Engineer: How does a small helical protein grip a site where greasy side chains lie among charged ones, next to loops that offer little more than backbone? That is the problem posed by our target, a SnoaL-like domain-containing protein from Sphingomonadaceae.

The target sequence is: MTDFADWLAICNVKADYCYLLDTKQWDAWAQLFTPDCIFDTTESGGTRVEGAAQMAGFVRESLAGAKTTHHVHQPQMTFDGPDAAVVIWAMQDRVIKDSFDLLGTGHYHERYVRTAKGWRIAFQRLTRLIVDMRPGAAAGDAPAQDDAGEPSLRG

The starting minibinder, 86 residues long, is: MSEESRKLLPFLPLFGGDNPKDAVDFLLQYIAYNPKSPEARRAISDLIAQLSKRKLEAILRELRKRPDTPPRRVAERLLEEQIRRK

Analyst: Every structure and every verdict on binding here is computed, not measured. Each mutant is made from the best design so far, the incumbent, and compared with it.

Engineer: What does Leu9Trp do in the binder's first helix?

Analyst: It is predicted to bind more weakly, so the starting design stays. Leu9 has no steady contact with the target, and the tryptophan mutant cannot be placed with confidence. The bulky ring may be hard to accommodate, but the contacts do not explain the loss.

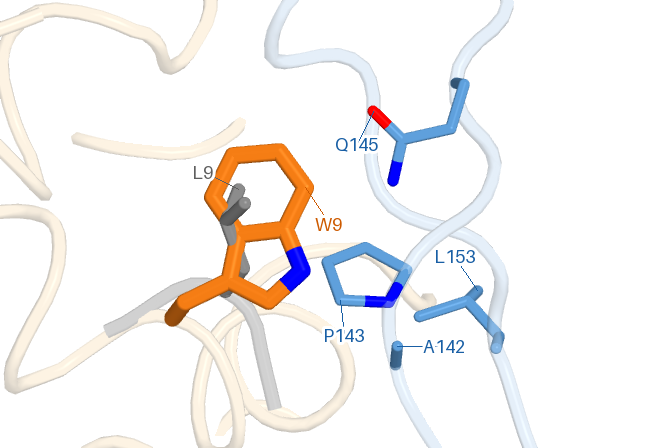
Leu9Trp near target Ala142, Pro143, Gln145 and Leu153, with the old side chain gray, the new one orange and target residues blue. The close-ups each come from a single predicted structure, whose polar contacts are dashed; the discussion ignores those that don't recur across predictions.

Engineer: And Gly16Arg, in the same helix?

Analyst: The modelled interface improves greatly, and this mutant becomes the incumbent. Glycine makes no lasting contact, whereas arginine lies against target Gln145 and hydrogen-bonds to it. The gain plausibly comes from a long side chain carrying hydrogen-bond donors to a partner that glycine cannot reach. Replacing a flexible glycine may also steady the helix.

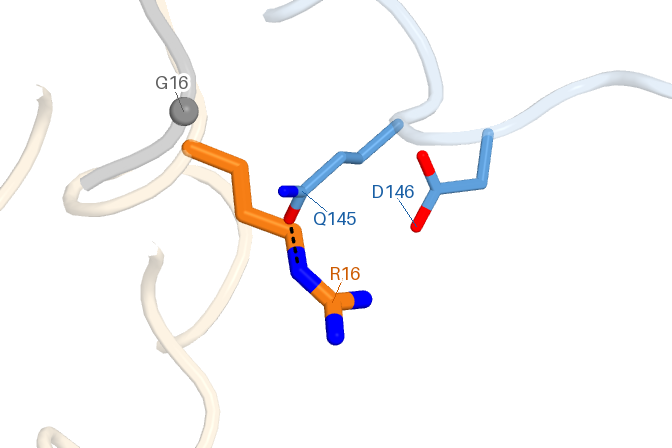
Gly16Arg with target Gln145 and Asp146.

Engineer: How does Pro10Ile fare, also in the first helix?

Analyst: It is predicted to be very harmful, and proline stays. Binder Pro10 rests against target Pro135, while isoleucine leaves the binding arrangement uncertain. Both side chains are nonpolar, so the compact ring or its hold on the backbone probably matters more than greasiness alone.

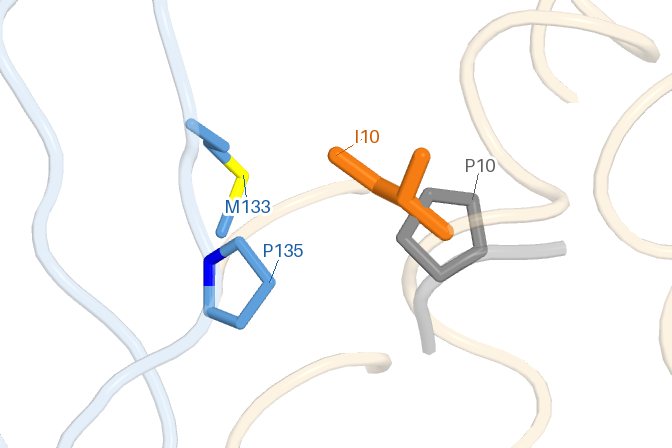
Pro10Ile with target Met133 and Pro135.

Engineer: What about Tyr30Glu in the second helix?

Analyst: This mutant is predicted to bind far more weakly and is set aside. Tyr30 only grazes target Met133. Glutamate packs against it, and binder Asp25 gains a hydrogen bond to target Ser99, so the contacts alone do not account for the drop. A charge beside methionine may be costly, or the tyrosine may support the binder's own fold.

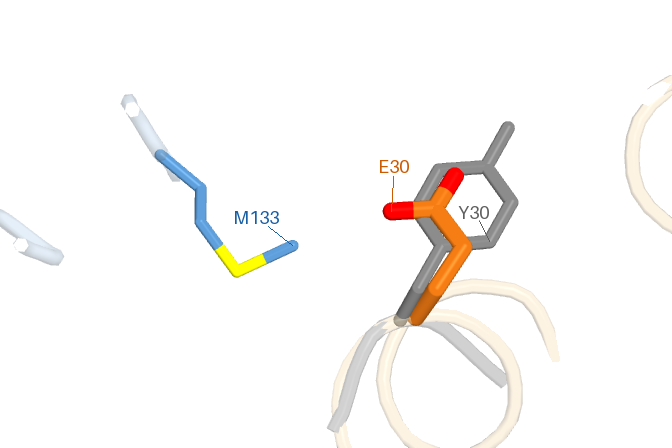
Tyr30Glu with target Met133.

Engineer: What happens with Asp25Ala, on that same helix?

Analyst: The modelled interface deteriorates sharply, so aspartate is kept. Asp25 forms a salt bridge with target Lys97. Alanine has no charge to offer the lysine, and no reliable pose emerges, which suggests that the ion pair helps locate the helix.

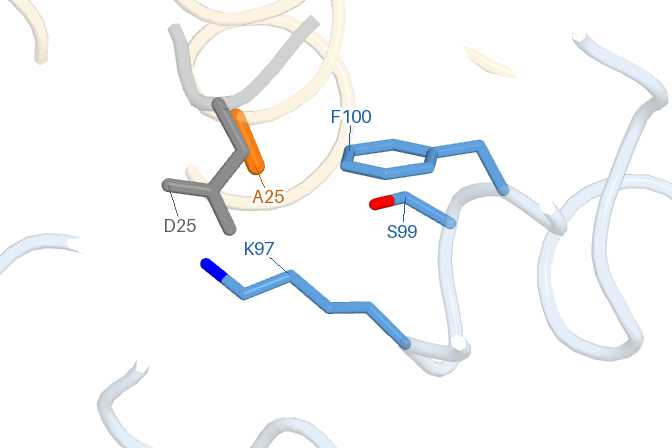
Asp25Ala with target Lys97, Ser99 and Phe100.

Engineer: Back in the first helix, what does Arg16Ala give?

Analyst: Much weaker predicted binding, and arginine remains. A methyl group cannot reproduce the hydrogen bond and packing with target Gln145, and the binder's placement becomes doubtful. Alanine favors helices, so arginine's advantage over glycine probably goes beyond helix stability.

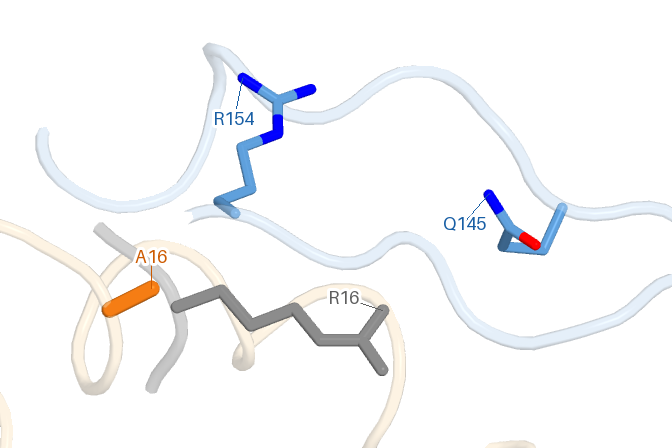
Arg16Ala with target Gln145 and Arg154.

Engineer: And nearby Leu14Thr?

Analyst: That edit is predicted to be strongly harmful and is dropped. Leu14 nestles against target Ser99, Ala138 and Ala139, while threonine only skims Ser99 and Ala139. The binder shifts, its Pro13 losing target Ala139 and its Arg16 losing target Gln145. A new backbone hydrogen bond between binder Asp22 and target Ser99, and packing of binder Tyr30 on target Met133, do not compensate. Such small target residues seem to need leucine's nonpolar reach.

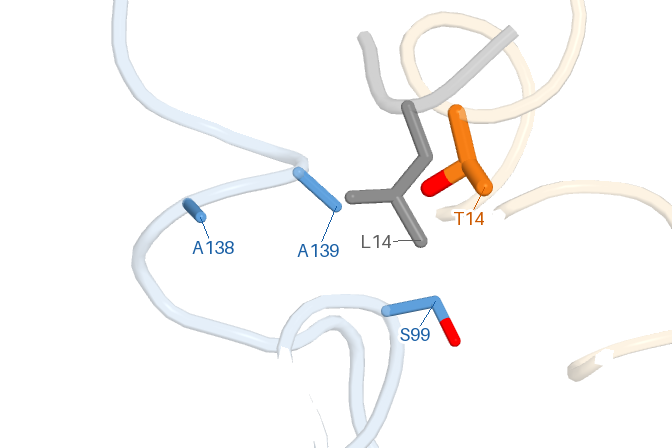
Leu14Thr with target Ser99, Ala138 and Ala139.

Engineer: What does an aromatic side chain do in Pro10Tyr?

Analyst: The mutant is predicted to bind much more weakly, leaving the incumbent in place. It gives up the proline that meets target Pro135 and has no trustworthy pose. With both a branched and an aromatic replacement faring badly, proline's particular shape looks important.

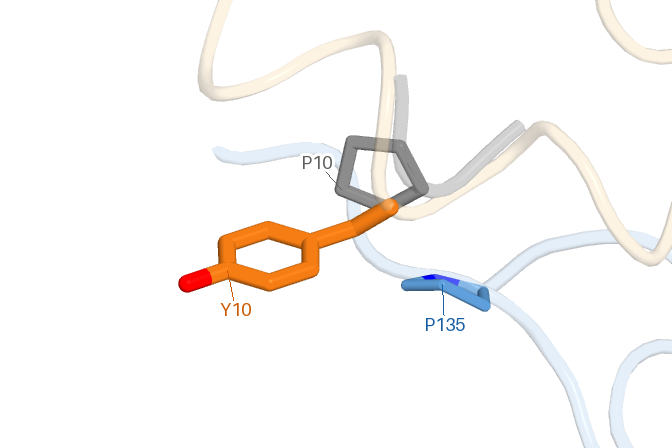
Pro10Tyr with target Pro135.

Engineer: How about Pro35Ile, in the loop after the second helix?

Analyst: It is predicted to bind more tightly and becomes the incumbent, carrying Arg16 along. Isoleucine sits against target Gly45 as proline does, and binder Tyr33 now also reaches target Ser44. Glycine leaves the target backbone open to close packing, and removing the proline may let the binder loop settle against it more snugly.

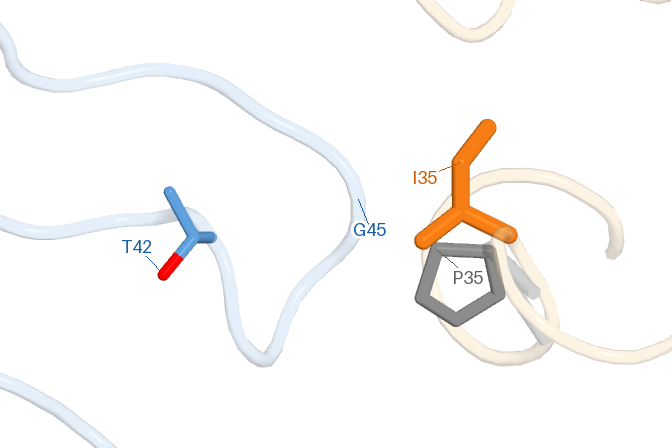
Pro35Ile with target Thr42 and Gly45.

Engineer: What comes of Ala49Ser in the third helix?

Analyst: It is predicted to be harmless, but with no real gain it is not adopted. Neither residue has a steady target contact. Elsewhere, binder Arg16 picks up target Asp146 and binder Tyr33 loses target Ser44, with little apparent net effect.

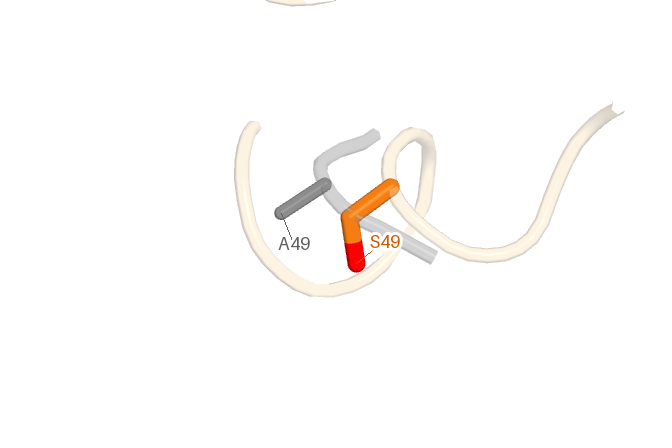
Ala49Ser, with no target residue close enough to be drawn.

Engineer: And Pro13Leu in the first helix?

Analyst: The modelled interface deteriorates badly, so Pro13 stays. Proline fits against target Ala139, but the larger leucine hardly meets it, and the binder moves on the target. A longer side chain need not pack better, and this one may upset how the helix is seated.

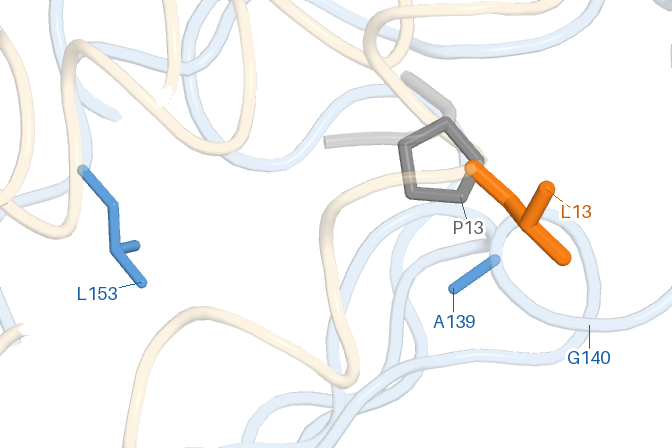
Pro13Leu with target Ala139, Gly140 and Leu153.

Engineer: Returning to the second helix, what does Tyr30Leu do?

Analyst: It is predicted to be very harmful, and tyrosine is retained. Both residues merely brush target Met133. Binder Tyr33 loses target Ser44, while binder Arg16 gains packing with target Asp146 and binder Arg54 a salt bridge with target Asp147. These changes do not explain so large a loss. Since uncharged leucine suffers as well as glutamate, the likelier common cause is removal of the tyrosine, which may brace the binder.

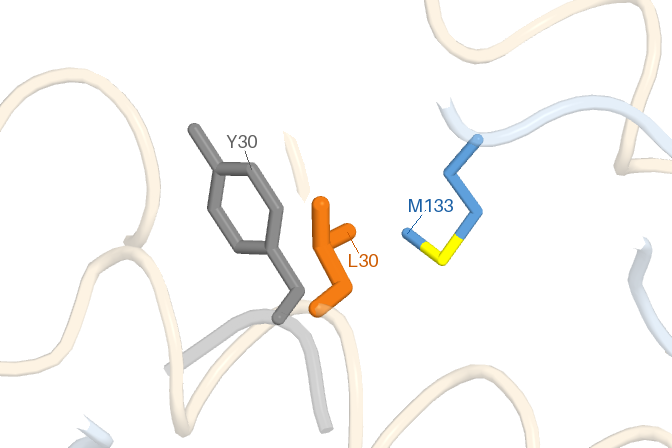
Tyr30Leu with target Met133.

Engineer: What of the charge reversal Arg42Glu in the third helix?

Analyst: Predicted binding is about the same, and the incumbent stands. Neither side chain engages the target steadily, which probably explains why either charge is tolerated. Binder Tyr33 again loses target Ser44, so that contact alone seems not to be decisive.

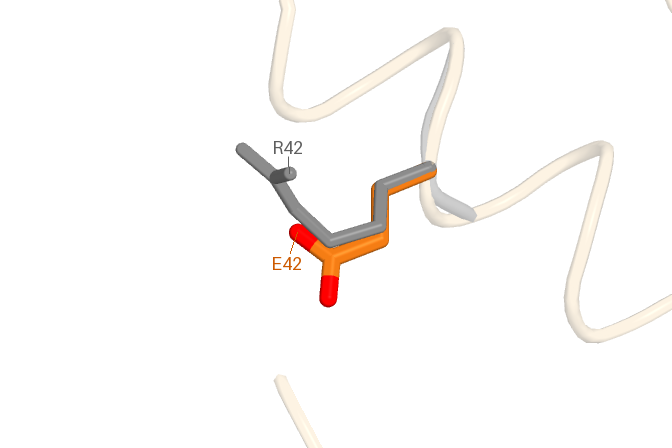
Arg42Glu, with the old binder laid onto the new pose and no target residue near enough to be drawn.

Engineer: How does Asp25Pro turn out in the second helix?

Analyst: This mutant is predicted to bind far more weakly and is discarded. The salt bridge to target Lys97 gives way to glancing contacts with target Lys97, Ser99 and Phe100. Binder Asp22 is no longer close to the like charge of target Asp98, but any relief is insufficient. Proline may distort the helix, though the missing carboxylate is what it shares with the alanine mutant.

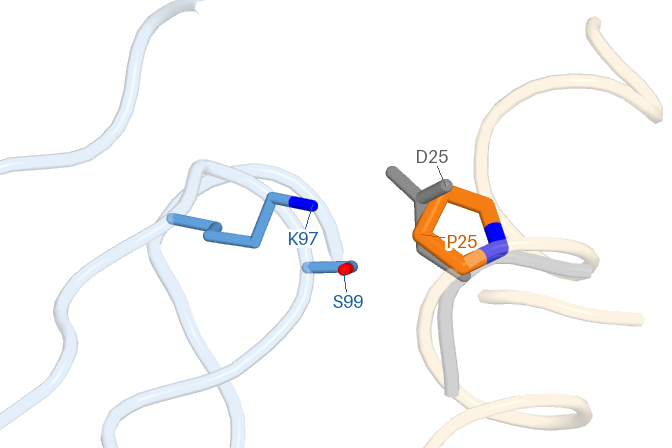
Asp25Pro with target Lys97 and Ser99.

Engineer: And its neighbor, Phe26Tyr?

Analyst: The modelled interface is essentially unchanged, so phenylalanine stays. Either ring packs against target Met133. Aromatic faces suit methionine's polarizable sulfur, and the extra hydroxyl appears neither to help nor to interfere.

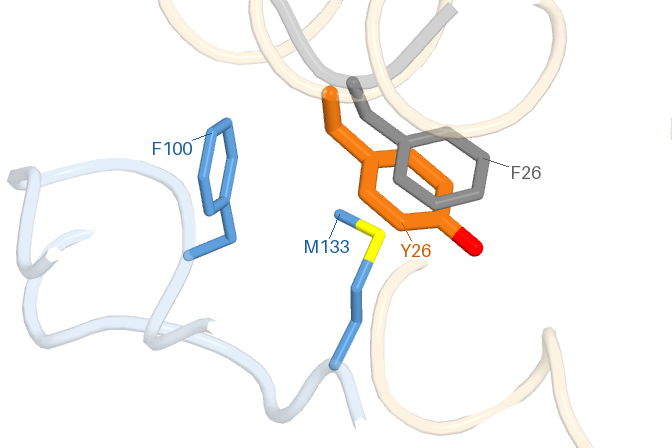
Phe26Tyr with target Phe100 and Met133.

Engineer: What does Pro67Arg do, in the loop before the fifth helix?

Analyst: It is predicted to be helpful and gives a new incumbent. Pro67 has no steady partner on the target, whereas arginine reaches target Phe58. Its long chain and flat, charged tip both suit an aromatic ring, so the added packing is a plausible source of the gain.

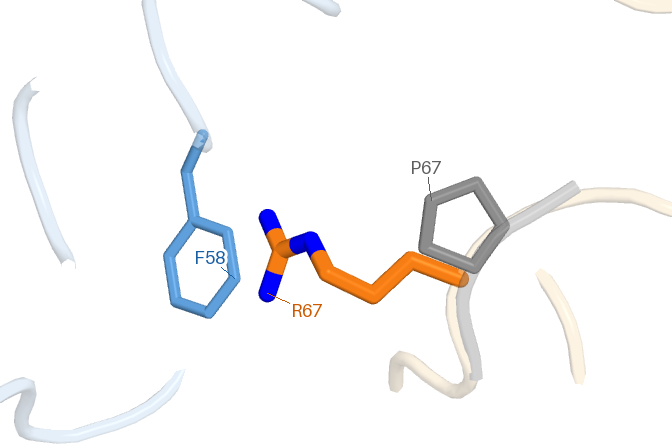
Pro67Arg with target Phe58.

Engineer: Which design is best overall?

Analyst: Gly16Arg/Pro35Ile/Pro67Arg, which has a confidently modelled interface and is predicted to bind far more tightly than the start.

Its sequence is: MSEESRKLLPFLPLFRGDNPKDAVDFLLQYIAYNIKSPEARRAISDLIAQLSKRKLEAILRELRKRRDTPPRRVAERLLEEQIRRK

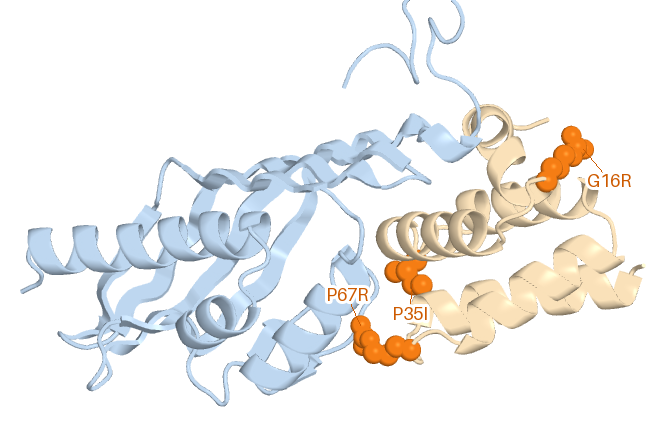
The whole final complex, with the target pale blue, the binder pale orange and the side chains of Gly16Arg/Pro35Ile/Pro67Arg as orange spheres.

Engineer: So what does this target want from a binder?

Analyst: The predictions favor closely fitted nonpolar packing from the first helix: binder Pro10 on target Pro135, and binder Pro13 and Leu14 around target Ala139. From the second helix, they favor aspartate at 25 for target Lys97, an aromatic ring at 26 for target Met133, and tyrosine at 30 despite its slight contact. In the binder's loops, they favor isoleucine at 35 against target Gly45 and arginine at 67 against target Phe58. Arginine is also preferred at binder position 16, although its contact with target Gln145 is not among those in the final model, so the reason is less certain.

Other modelled contacts are untested by edits. Binder Phe11 covers target Met133 through Pro135, and binder Gln29 meets target Phe100, Leu102 and Met133. Binder Tyr33 lies against target Leu102 and Val131 and hydrogen-bonds to target Arg128. Binder Ala32 makes a backbone hydrogen bond with target Gly45, in the loop where binder Pro70 and Pro71 also rest.

The predictions argue against bulkier replacements for binder Pro10 and Pro13, tryptophan at 9, a short polar residue at 14, and losing Arg16, the charge at 25 or the tyrosine at 30. Binder positions 42 and 49 tolerate the edits tried, but offer no predicted gain.